# Reading a minibinder's interface, substitution by substitution

The starting design is an 81-residue minibinder that lays two helices against its target, a membrane protein from Bacilli, or possibly one domain of it. Nothing here was measured in a laboratory: structures and binding effects alike are computed predictions.

Target sequence: MCSSEYIETHRHLFDNGATRFQKFKPNVDYQDGLVGDDLGNSFWLSTKDADIIQEIGKGNNRLYETLLGFDEGYLEDGPLYRLDVSPEVVSQKGVSIPSSNEKGANSWWRPGGRTYPGNMPEGVMKDISTKKGEHIWSIVN

Starting design: MSLVSFLKRLFREIYKELLPYALEQGISVKKFSLIHGQEFLDFLKRINKVIDDEELVEFIEEFEREVEEAEEEAEEEEEEQ

Computed backbone of the complex, before any changes:
């Protein structure tokens, strides 16, 4: 699907950490204690990009939805949660480029690894705990 | 950084990253540029629906004129065949 050069360049976007925005508070969402889907896969932005999005969005959930690729209205008027993992966790767990086989992957014209329509680079991490220790969470206003 | 500055940077980054992929699939530079412009214009308009930003409105107007010019050039080339 993607050249090894593209994969390596994309992976380095996460050298300074990874960040995930989500609708639900991580501590109450899932019984098995993993962020994301039933297989433990979750989608993350580089922390650098996430900081920019948070600043630009200025608490506007409709704009966050558009930039992050959520359906319009998905967040309602509720909080948006932010999960951060350190560079050390990213290095330990690894980050991969979304493919057509992962939920949320987009392969049309694109090799994968960007949200639609917001076009933010993203990666997949596996087995990130919803409990403390592997991530820190906060509320985006 | 401002929203418009961010969007301009994003447009260029997507272009740079995706052009080689499009070429591998047999899509010409001109065709890719047109499609990318059209899709990005749609994205800009989606943002404009949810934010009130005068600078963004001005950017969209300029961007749309450029896309329309590219569409006219593509249409003229088809007619010349």
């Amino acid at each position: 699907m993607c050249s090894s050069e593209y994969i390596e360049t994309h992976r380095h976007l996460f050298d300074n950490g990874a960040t995930r925005f989500q609708k639900f508070k991580p501590n109450v969402d899932y019984q098995d204690g993993l962020v994301g889907d039933d297989l433990g896969n979750s989608f993350w932005l580089s922390t650098k990009d996430a900081d920019i999005i948070q600043e630009i969005g200025k608490g506007n959930n409709r704009l966050y939805e558009t930039l992050l690729g959520f359906d319009e209205g998905y967040l309602e008027d509720g909080p948006l949660y932010r999960l951060d993992v350190s560079p050390e966790v990213v290095s330990q767990k690894g980050v991969s480029i979304p493919s057509s086989n992962e939920k949320g992957a987009n392969s049309w014209w694109r090799p994968g690894g960007r949200t639609y329509p917001g076009n933010m680079p993203e990666g997949v991490m596996k087995d990130i705990s919803t409990k403390k220790g592997e991530h820190i969470w906060s509320i985006v206003n | 950084m401002s929203l418009v500055s961010f969007l301009k940077r994003l447009f260029r980054e997507i272009y740079k990253e995706l052009l080689p992929y499009a070429l591998e699939q047999g899509i010409s530079v001109k065709k890719f540029s047109l499609i990318h412009g059209q899709e990005f214009l749609d994205f800009l308009k989606r943002i404009n629906k949810v934010i009130d930003d005068e600078e963004l409105v001005e950017f969209i107007e300029e961007f749309e004129r450029e896309v329309e010019e590219a569409e006219e050039e593509a249409e003229e080339e088809e007619e010349e065949q």

The binder's first helix runs from target Ile52 and Ile56, past Met120 and Arg114, to the loop around Trp109. Its second helix returns past target Pro117 to Arg62 and Leu63. Each step modifies the baseline, the best design so far, and its substitutions are kept only if they improve on it.

## M1I and I35V

Binder Met1 rests on target Ile52, and binder Ile35 on target Trp109. How is predicted binding affected by M1I and I35V?

It isn't, really. Ile1 only grazes the target, while Val35 finds target Trp108. Neither original side chain seems essential.

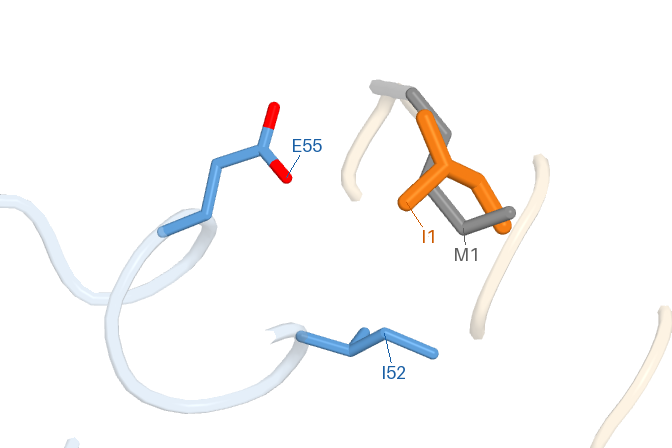
M1I beside target Ile52 and Glu55, with the old side chain gray, the new one orange and target residues blue. Here and below, any dashes link polar atoms that lie close in one sampled model; some don't hold up in repeat predictions, and the text doesn't count them.

## E17M and I35A

Binder Glu17 hydrogen-bonds to target Tyr6 and forms a salt bridge with Arg114; binder Ile35 leans on target Trp109. Is it true that E17M and I35A would leave predicted binding unaffected?

Yes, essentially. Met17 keeps only the packing on target Tyr6, and Ala35 has no lasting contact. The salt bridge may be worth little, as is common near water.

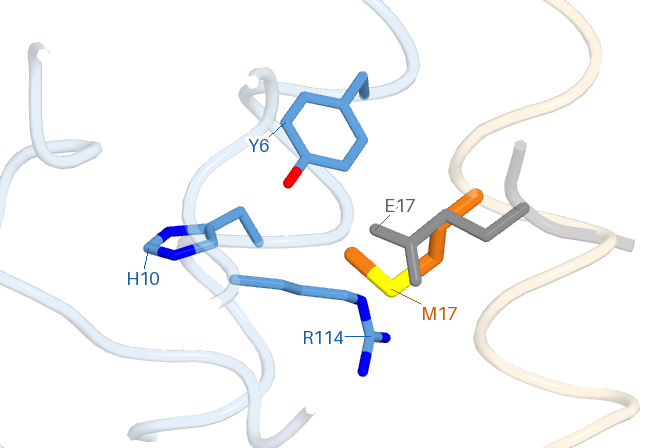
E17M with target Tyr6, His10 and Arg114.

## E39D and R46V

Binder Glu39 pairs with the charge of target Arg110, and binder Arg46 lies against target Pro117. With E39D and R46V, does the model hold on as well as before?

No, it holds on less well. Asp39 finds no stable partner here, and Val46 just brushes target Thr66. Either loss of reach could be responsible.

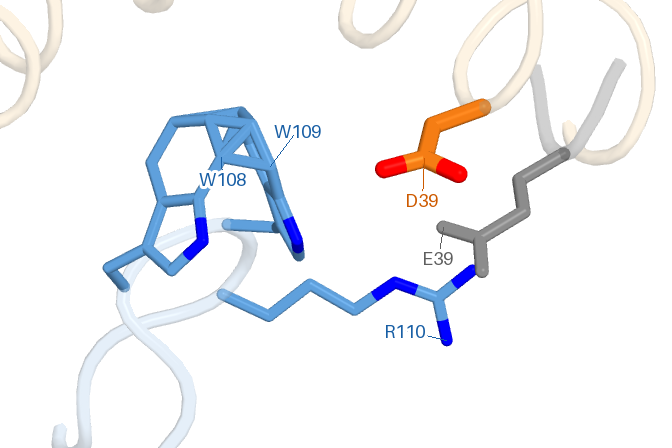
E39D with target Trp108, Trp109 and Arg110.

## R46H and V50A

Binder Arg46 contacts target Pro117. Binder Val50 sits against target Arg62 and Leu63, with a backbone hydrogen bond to Asn60. Would R46H and V50A cost the binder grip?

Yes, its predicted grip loosens. His46 moves to target Thr66, and Ala50 retains only Arg62. Lost cover over the nonpolar Leu63 is one plausible cause.

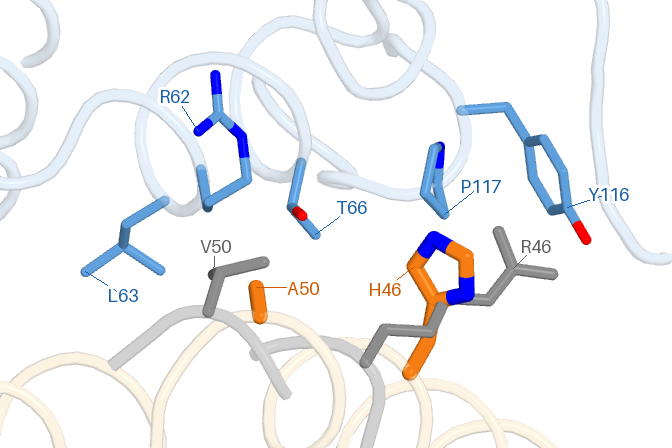
V50A and R46H with target Arg62, Leu63, Thr66, Tyr116 and Pro117.

## L3V and F43L

Binder Leu3 touches target Ile56, and binder Phe43 covers target Pro117 and Gly118. Would the L3V and F43L variant outcompete the baseline?

Plausibly not; the models look evenly matched. Val3 hardly reaches target Ile56, and Leu43 keeps Gly118. New contacts elsewhere, including binder Ile51 on target Leu63, may compensate.

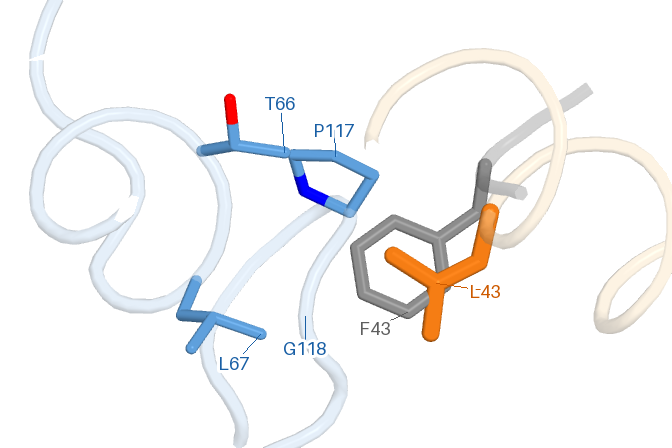
F43L with target Thr66, Leu67, Pro117 and Gly118.

## F6W, F32Y and E39A

Binder Phe6 nestles among target Ile52, Ile56 and Met120. Binder Phe32 meets target Trp109, and binder Glu39 bridges to target Arg110. Do F6W, F32Y and E39A raise predicted binding?

They don't; they lower it. Trp6 adds target Leu67, but Tyr32 loses its partner and Ala39 trades the salt bridge for packing on target Trp108. The cost cannot be pinned on any one substitution.

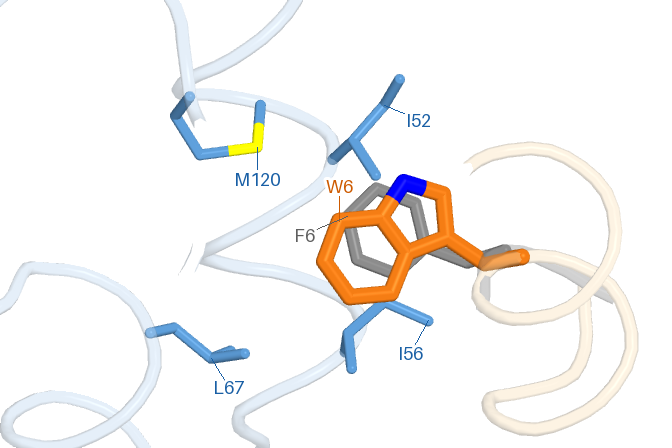
F6W with target Ile52, Ile56, Leu67 and Met120.

## L18V and F32L

Binder Leu18 lies on target Arg110 and Pro111, and binder Phe32 on target Trp109. What do L18V and F32L do to computed binding?

Very little. Leu32 loses contact while Val18 takes up target Trp109, suggesting that this loop accepts more than one nonpolar arrangement.

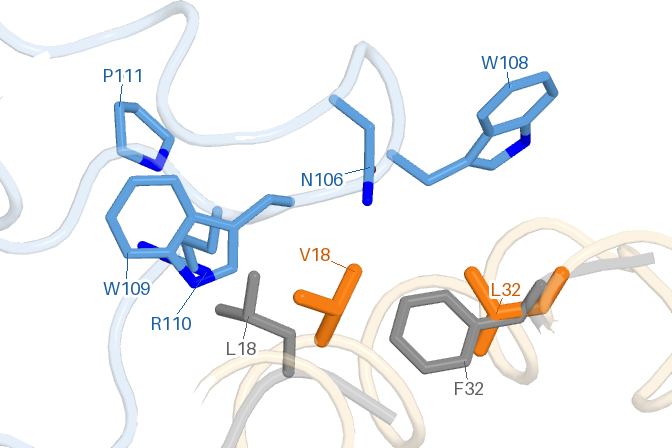
L18V and F32L with target Asn106, Trp108, Trp109, Arg110 and Pro111.

## R9H, Y21F and V50P

Binder Arg9 skims target Asp49 and Ile52, binder Tyr21 spans target Trp109 to Pro111, and binder Val50 meets target Asn60, Arg62 and Leu63. Would R9H, Y21F and V50P leave binding unchanged?

No, predicted binding drops sharply. His9 loses touch, Phe21 keeps only target Pro111, and Pro50 only Arg62. Proline lacks a backbone NH and may distort the helix, though all three substitutions shed contacts.

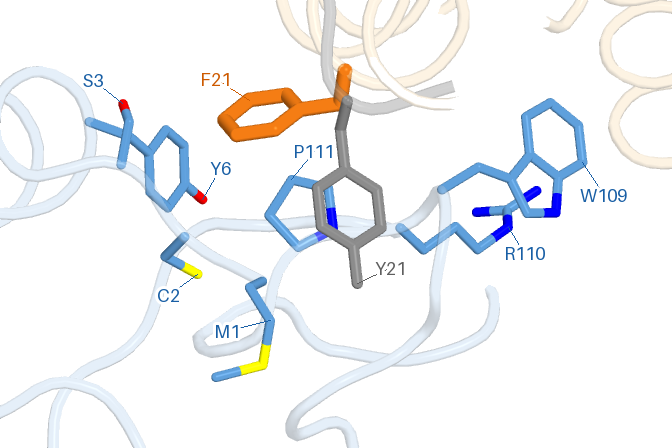
Y21F with target Met1, Cys2, Ser3, Tyr6, Trp109, Arg110 and Pro111.

## E17Q, I47V and I51T

Binder Glu17 engages target Tyr6 and Arg114, while binder Ile47 and Ile51 both graze target Leu63. Does the variant with E17Q, I47V and I51T hold on as well?

Yes, and even better in the prediction, so it becomes the baseline. Gln17 packs against and hydrogen-bonds to both target Tyr6 and Arg114; Val47 and Thr51 touch only lightly. An amide, able to donate and accept hydrogen bonds, may suit this spot, but the credit is shared.

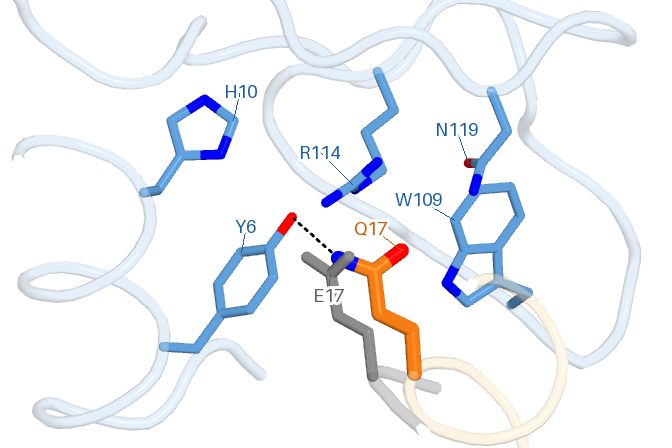
E17Q with target Tyr6, His10, Trp109, Arg114 and Asn119.

## S2G and Q25E

Binder Ser2 brushes target Ile56, and binder Gln25 skirts target Ser107 to Trp109. Would S2G and Q25E loosen the grip?

No, the modelled grip stays about the same. Gly2 and Glu25 remain marginal, probably leaving little to gain or lose.

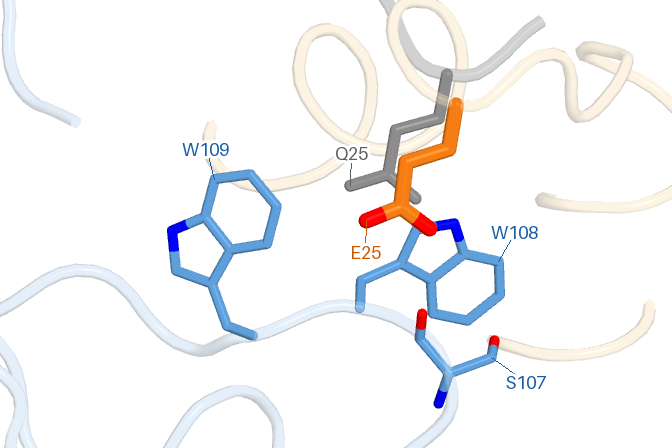
Q25E with target Ser107, Trp108 and Trp109.

## V47N and V50I

Binder Val47 lies lightly against target Leu63 and Thr66, and binder Val50 meets target Asn60, Arg62 and Leu63. Would the V47N and V50I variant beat the baseline?

No, it is predicted to lose badly. Ile50 keeps the packing but not the backbone hydrogen bond, and Asn47 puts a polar group beside target Leu63 and Leu67. Either could upset this corner.

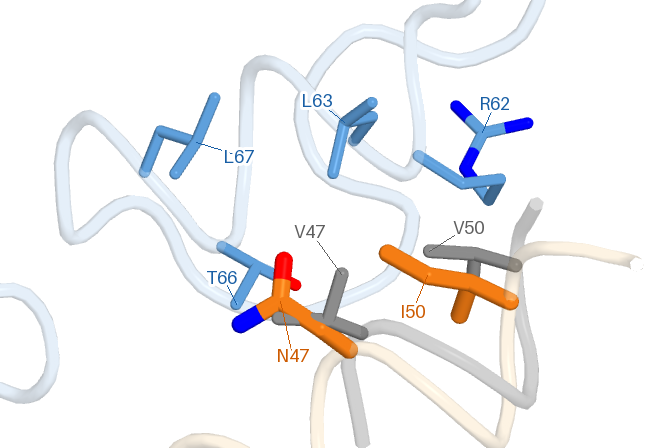
V50I and V47N with target Arg62, Leu63, Thr66 and Leu67.

## Q25E and F32I

Binder Gln25 borders the target's tryptophan loop, where binder Phe32 now rests on Trp108. Do Q25E and F32I strengthen binding?

They don't; computed binding is flat. Glu25 has no persistent contact and Ile32 merely brushes target Trp109, again suggesting that the ring at 32 is dispensable.

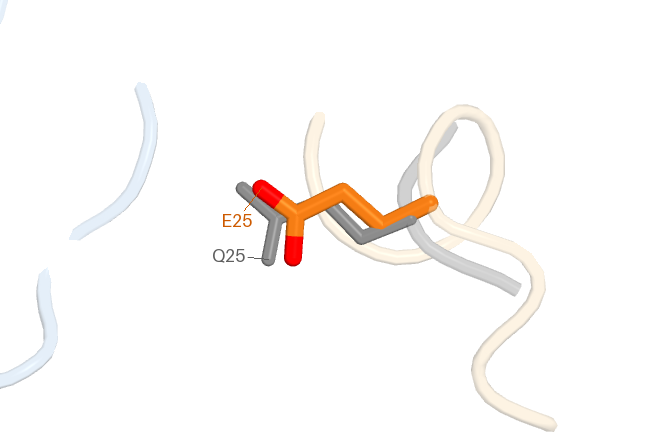
Q25E, with the old binder laid onto the new pose and no target residue near enough to draw.

## F32M and F43N

Binder Phe32 contacts target Trp108, and binder Phe43 covers target Pro117 and Gly118. How does predicted binding respond to F32M and F43N?

Hardly at all. Met32 keeps target Trp108 and Asn43 keeps Pro117. Added packing by binder Phe6 and Ile14 may offset the lost rings.

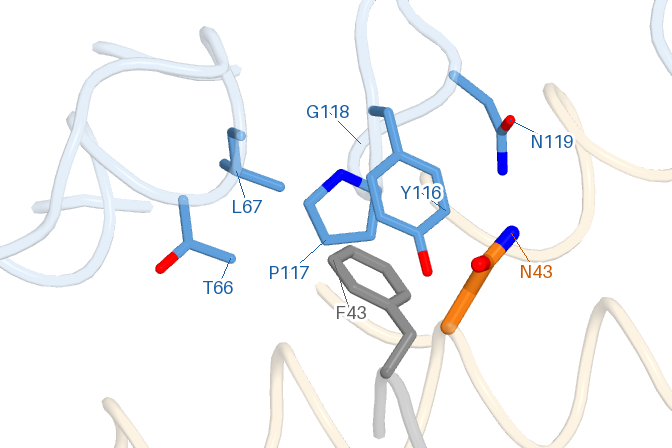
F43N with target Thr66, Leu67, Tyr116, Pro117, Gly118 and Asn119.

## L10Y and V47E

Binder Leu10 sits against target Asn119, and binder Val47 near target Leu63 and Thr66. Is it true that L10Y and V47E would make no difference?

No, predicted binding falls steeply, and no reliable pose emerges, so contacts cannot explain it. Tyrosine may be too bulky, or glutamate's charge unwelcome beside a leucine.

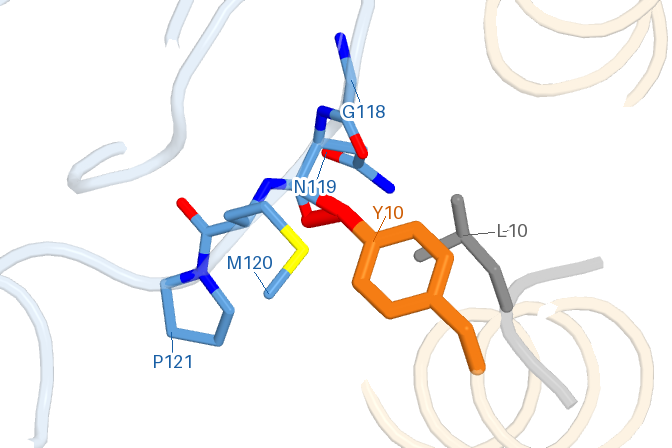
L10Y with target Gly118, Asn119, Met120 and Pro121.

## L10I and Y15S

Binder Leu10 touches target Asn119, while binder Tyr15 has no regular partner on the target. With L10I and Y15S, does the binder hold on as well?

Yes, and the model holds on better, making this the baseline. Ile10 settles on target Met120, binder Phe6 gains target Ile53, and binder Phe43 gains target Leu67. Isoleucine's branching may improve the nonpolar fit, though Ser15, still off the interface, could act indirectly.

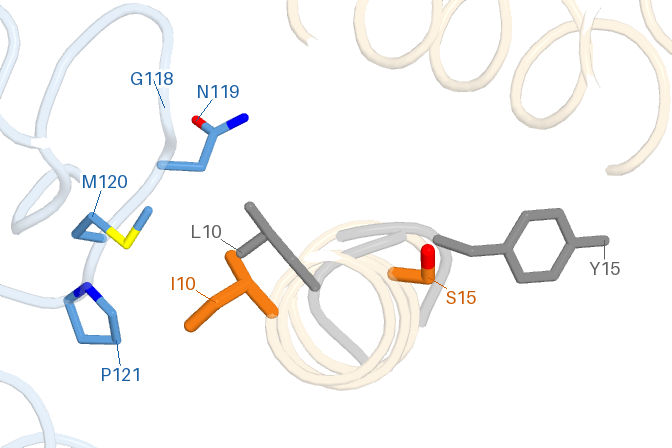
L10I and Y15S with target Gly118, Asn119, Met120 and Pro121.

## E24Y and F43V

Binder Glu24 stays clear of the target, while binder Phe43 now spans target Thr66, Leu67, Pro117 and Gly118. Would E24Y and F43V cost grip?

Yes, the predicted grip loosens. Tyr24 also stays clear, and Val43 packs only on target Asn119. Since leucine and asparagine were tolerated at 43 earlier, valine's shape or the newer baseline may matter more than size alone.

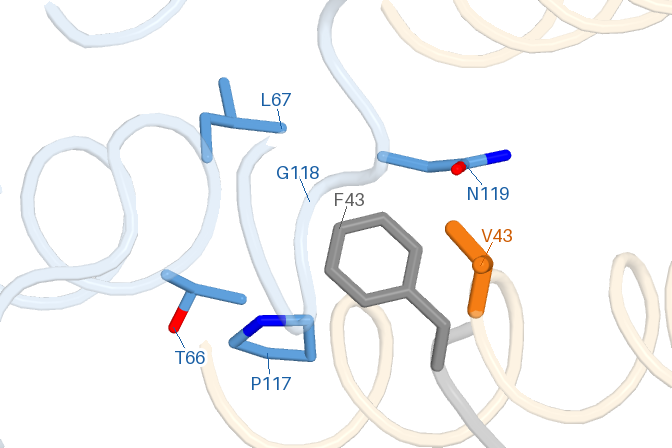
F43V with target Thr66, Leu67, Pro117, Gly118 and Asn119.

## Y21V and V47Q

Binder Tyr21 contacts target Cys2, Trp109 and Pro111; binder Val47 grazes target Leu63, Thr66 and Leu67. Would the Y21V and V47Q variant outcompete the baseline?

No, it is expected to lose by a wide margin. Val21 shifts to target Ser107 and Trp108, and Gln47 packs on target Leu63 and hydrogen-bonds to Thr66. That bond apparently cannot repay the lost ring, the polarity at 47, or both.

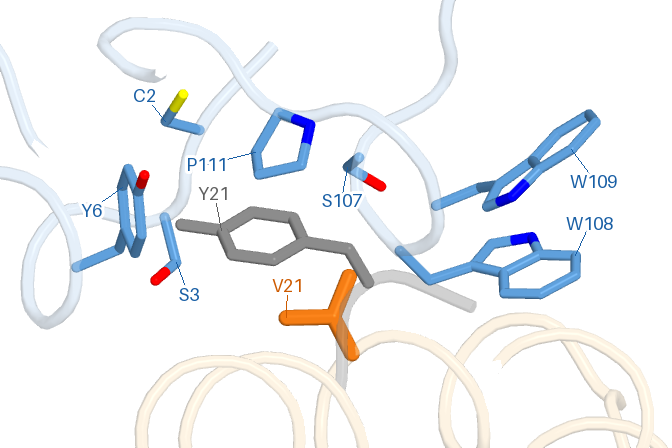
Y21V with target Cys2, Ser3, Tyr6, Ser107, Trp108, Trp109 and Pro111.

## I14T and E39D

Binder Ile14 rests on target Arg114 and Asn119, and binder Glu39 bridges to target Arg110. Do I14T and E39D raise predicted binding?

They do, and both join the baseline. Thr14 keeps the packing and adds a hydrogen bond to target Arg114. Asp39 packs on and hydrogen-bonds to target Tyr116, and binder Gln25 bonds to the backbone of target Trp109. E39D fared worse alongside R46V on the starting design, so its worth may depend on its neighbors.

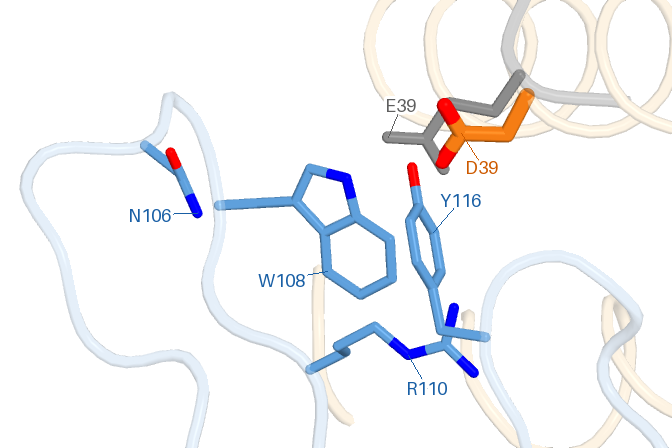
E39D with target Asn106, Trp108, Arg110 and Tyr116.

## Q17M and F32H

Binder Gln17 now hydrogen-bonds to target His10 and Arg114, and binder Phe32 lies on target Trp108. How is modelled binding affected by Q17M and F32H?

Negatively. Met17 packs on target His10, Leu13 and Pro121 without those bonds, His32 loses contact, and binder Leu18 and Gln25 release the tryptophans. Methionine was tolerated in place of glutamate, so the cost may lie in losing glutamine's bonds or in a more polar ring at 32.

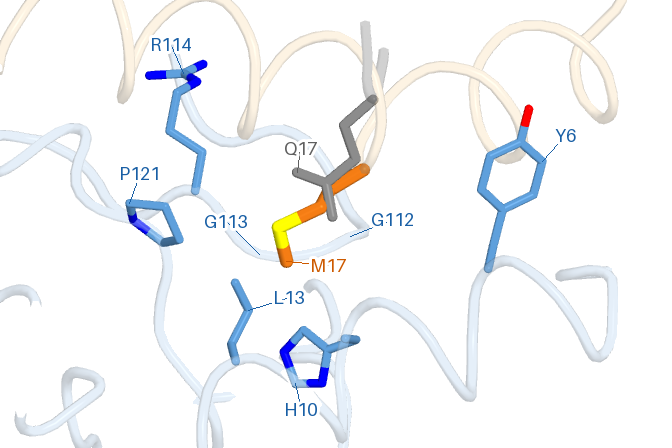
Q17M with target Tyr6, His10, Leu13, Gly112, Gly113, Arg114 and Pro121.

## What the target wants

The best design carries L10I, I14T, Y15S, E17Q, E39D, I47V and I51T. It is predicted to bind far better than the start, with a confidently modelled interface.

Final design: MSLVSFLKRIFRETSKQLLPYALEQGISVKKFSLIHGQDFLDFLKRVNKVTDDEELVEFIEEFEREVEEAEEEAEEEEEEQ

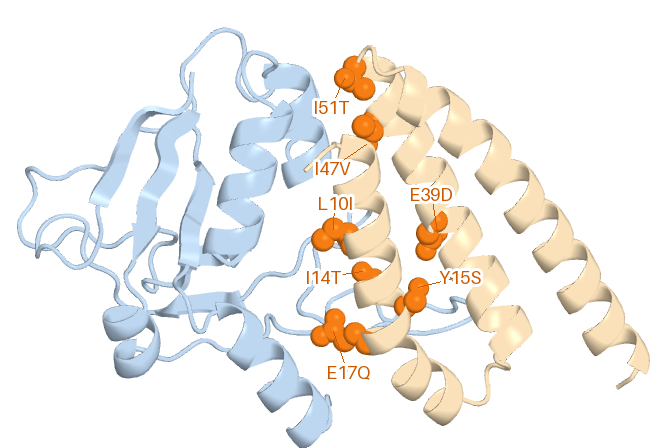
The final complex, with the target pale blue, the binder pale orange and the side chains changed from the start as orange spheres.

Because substitutions came in groups, lessons about single positions remain inferences. The predictions favor nonpolar binder residues, Phe6 and Ile10, over the target's Ile52, Ile53, Ile56 and Met120. They favor neutral hydrogen-bonding side chains, Thr14 and Gln17, at target Arg114, and the short acid Asp39 at target Tyr116. Binder Tyr21 and its nonpolar neighbors cover the target's tryptophan loop, while binder Phe43, Arg46 and Val50 carry the stretch from target Pro117 to Leu63.

Binder positions 1, 2, 3 and 35 look forgiving, as does 32 if it stays nonpolar. The predictions argue against replacing binder Tyr21, Arg46 or Val50, and against larger rings at 6 or 10. Above all, they favor a small nonpolar side chain at binder position 47: every variant with a polar or charged one there did far worse.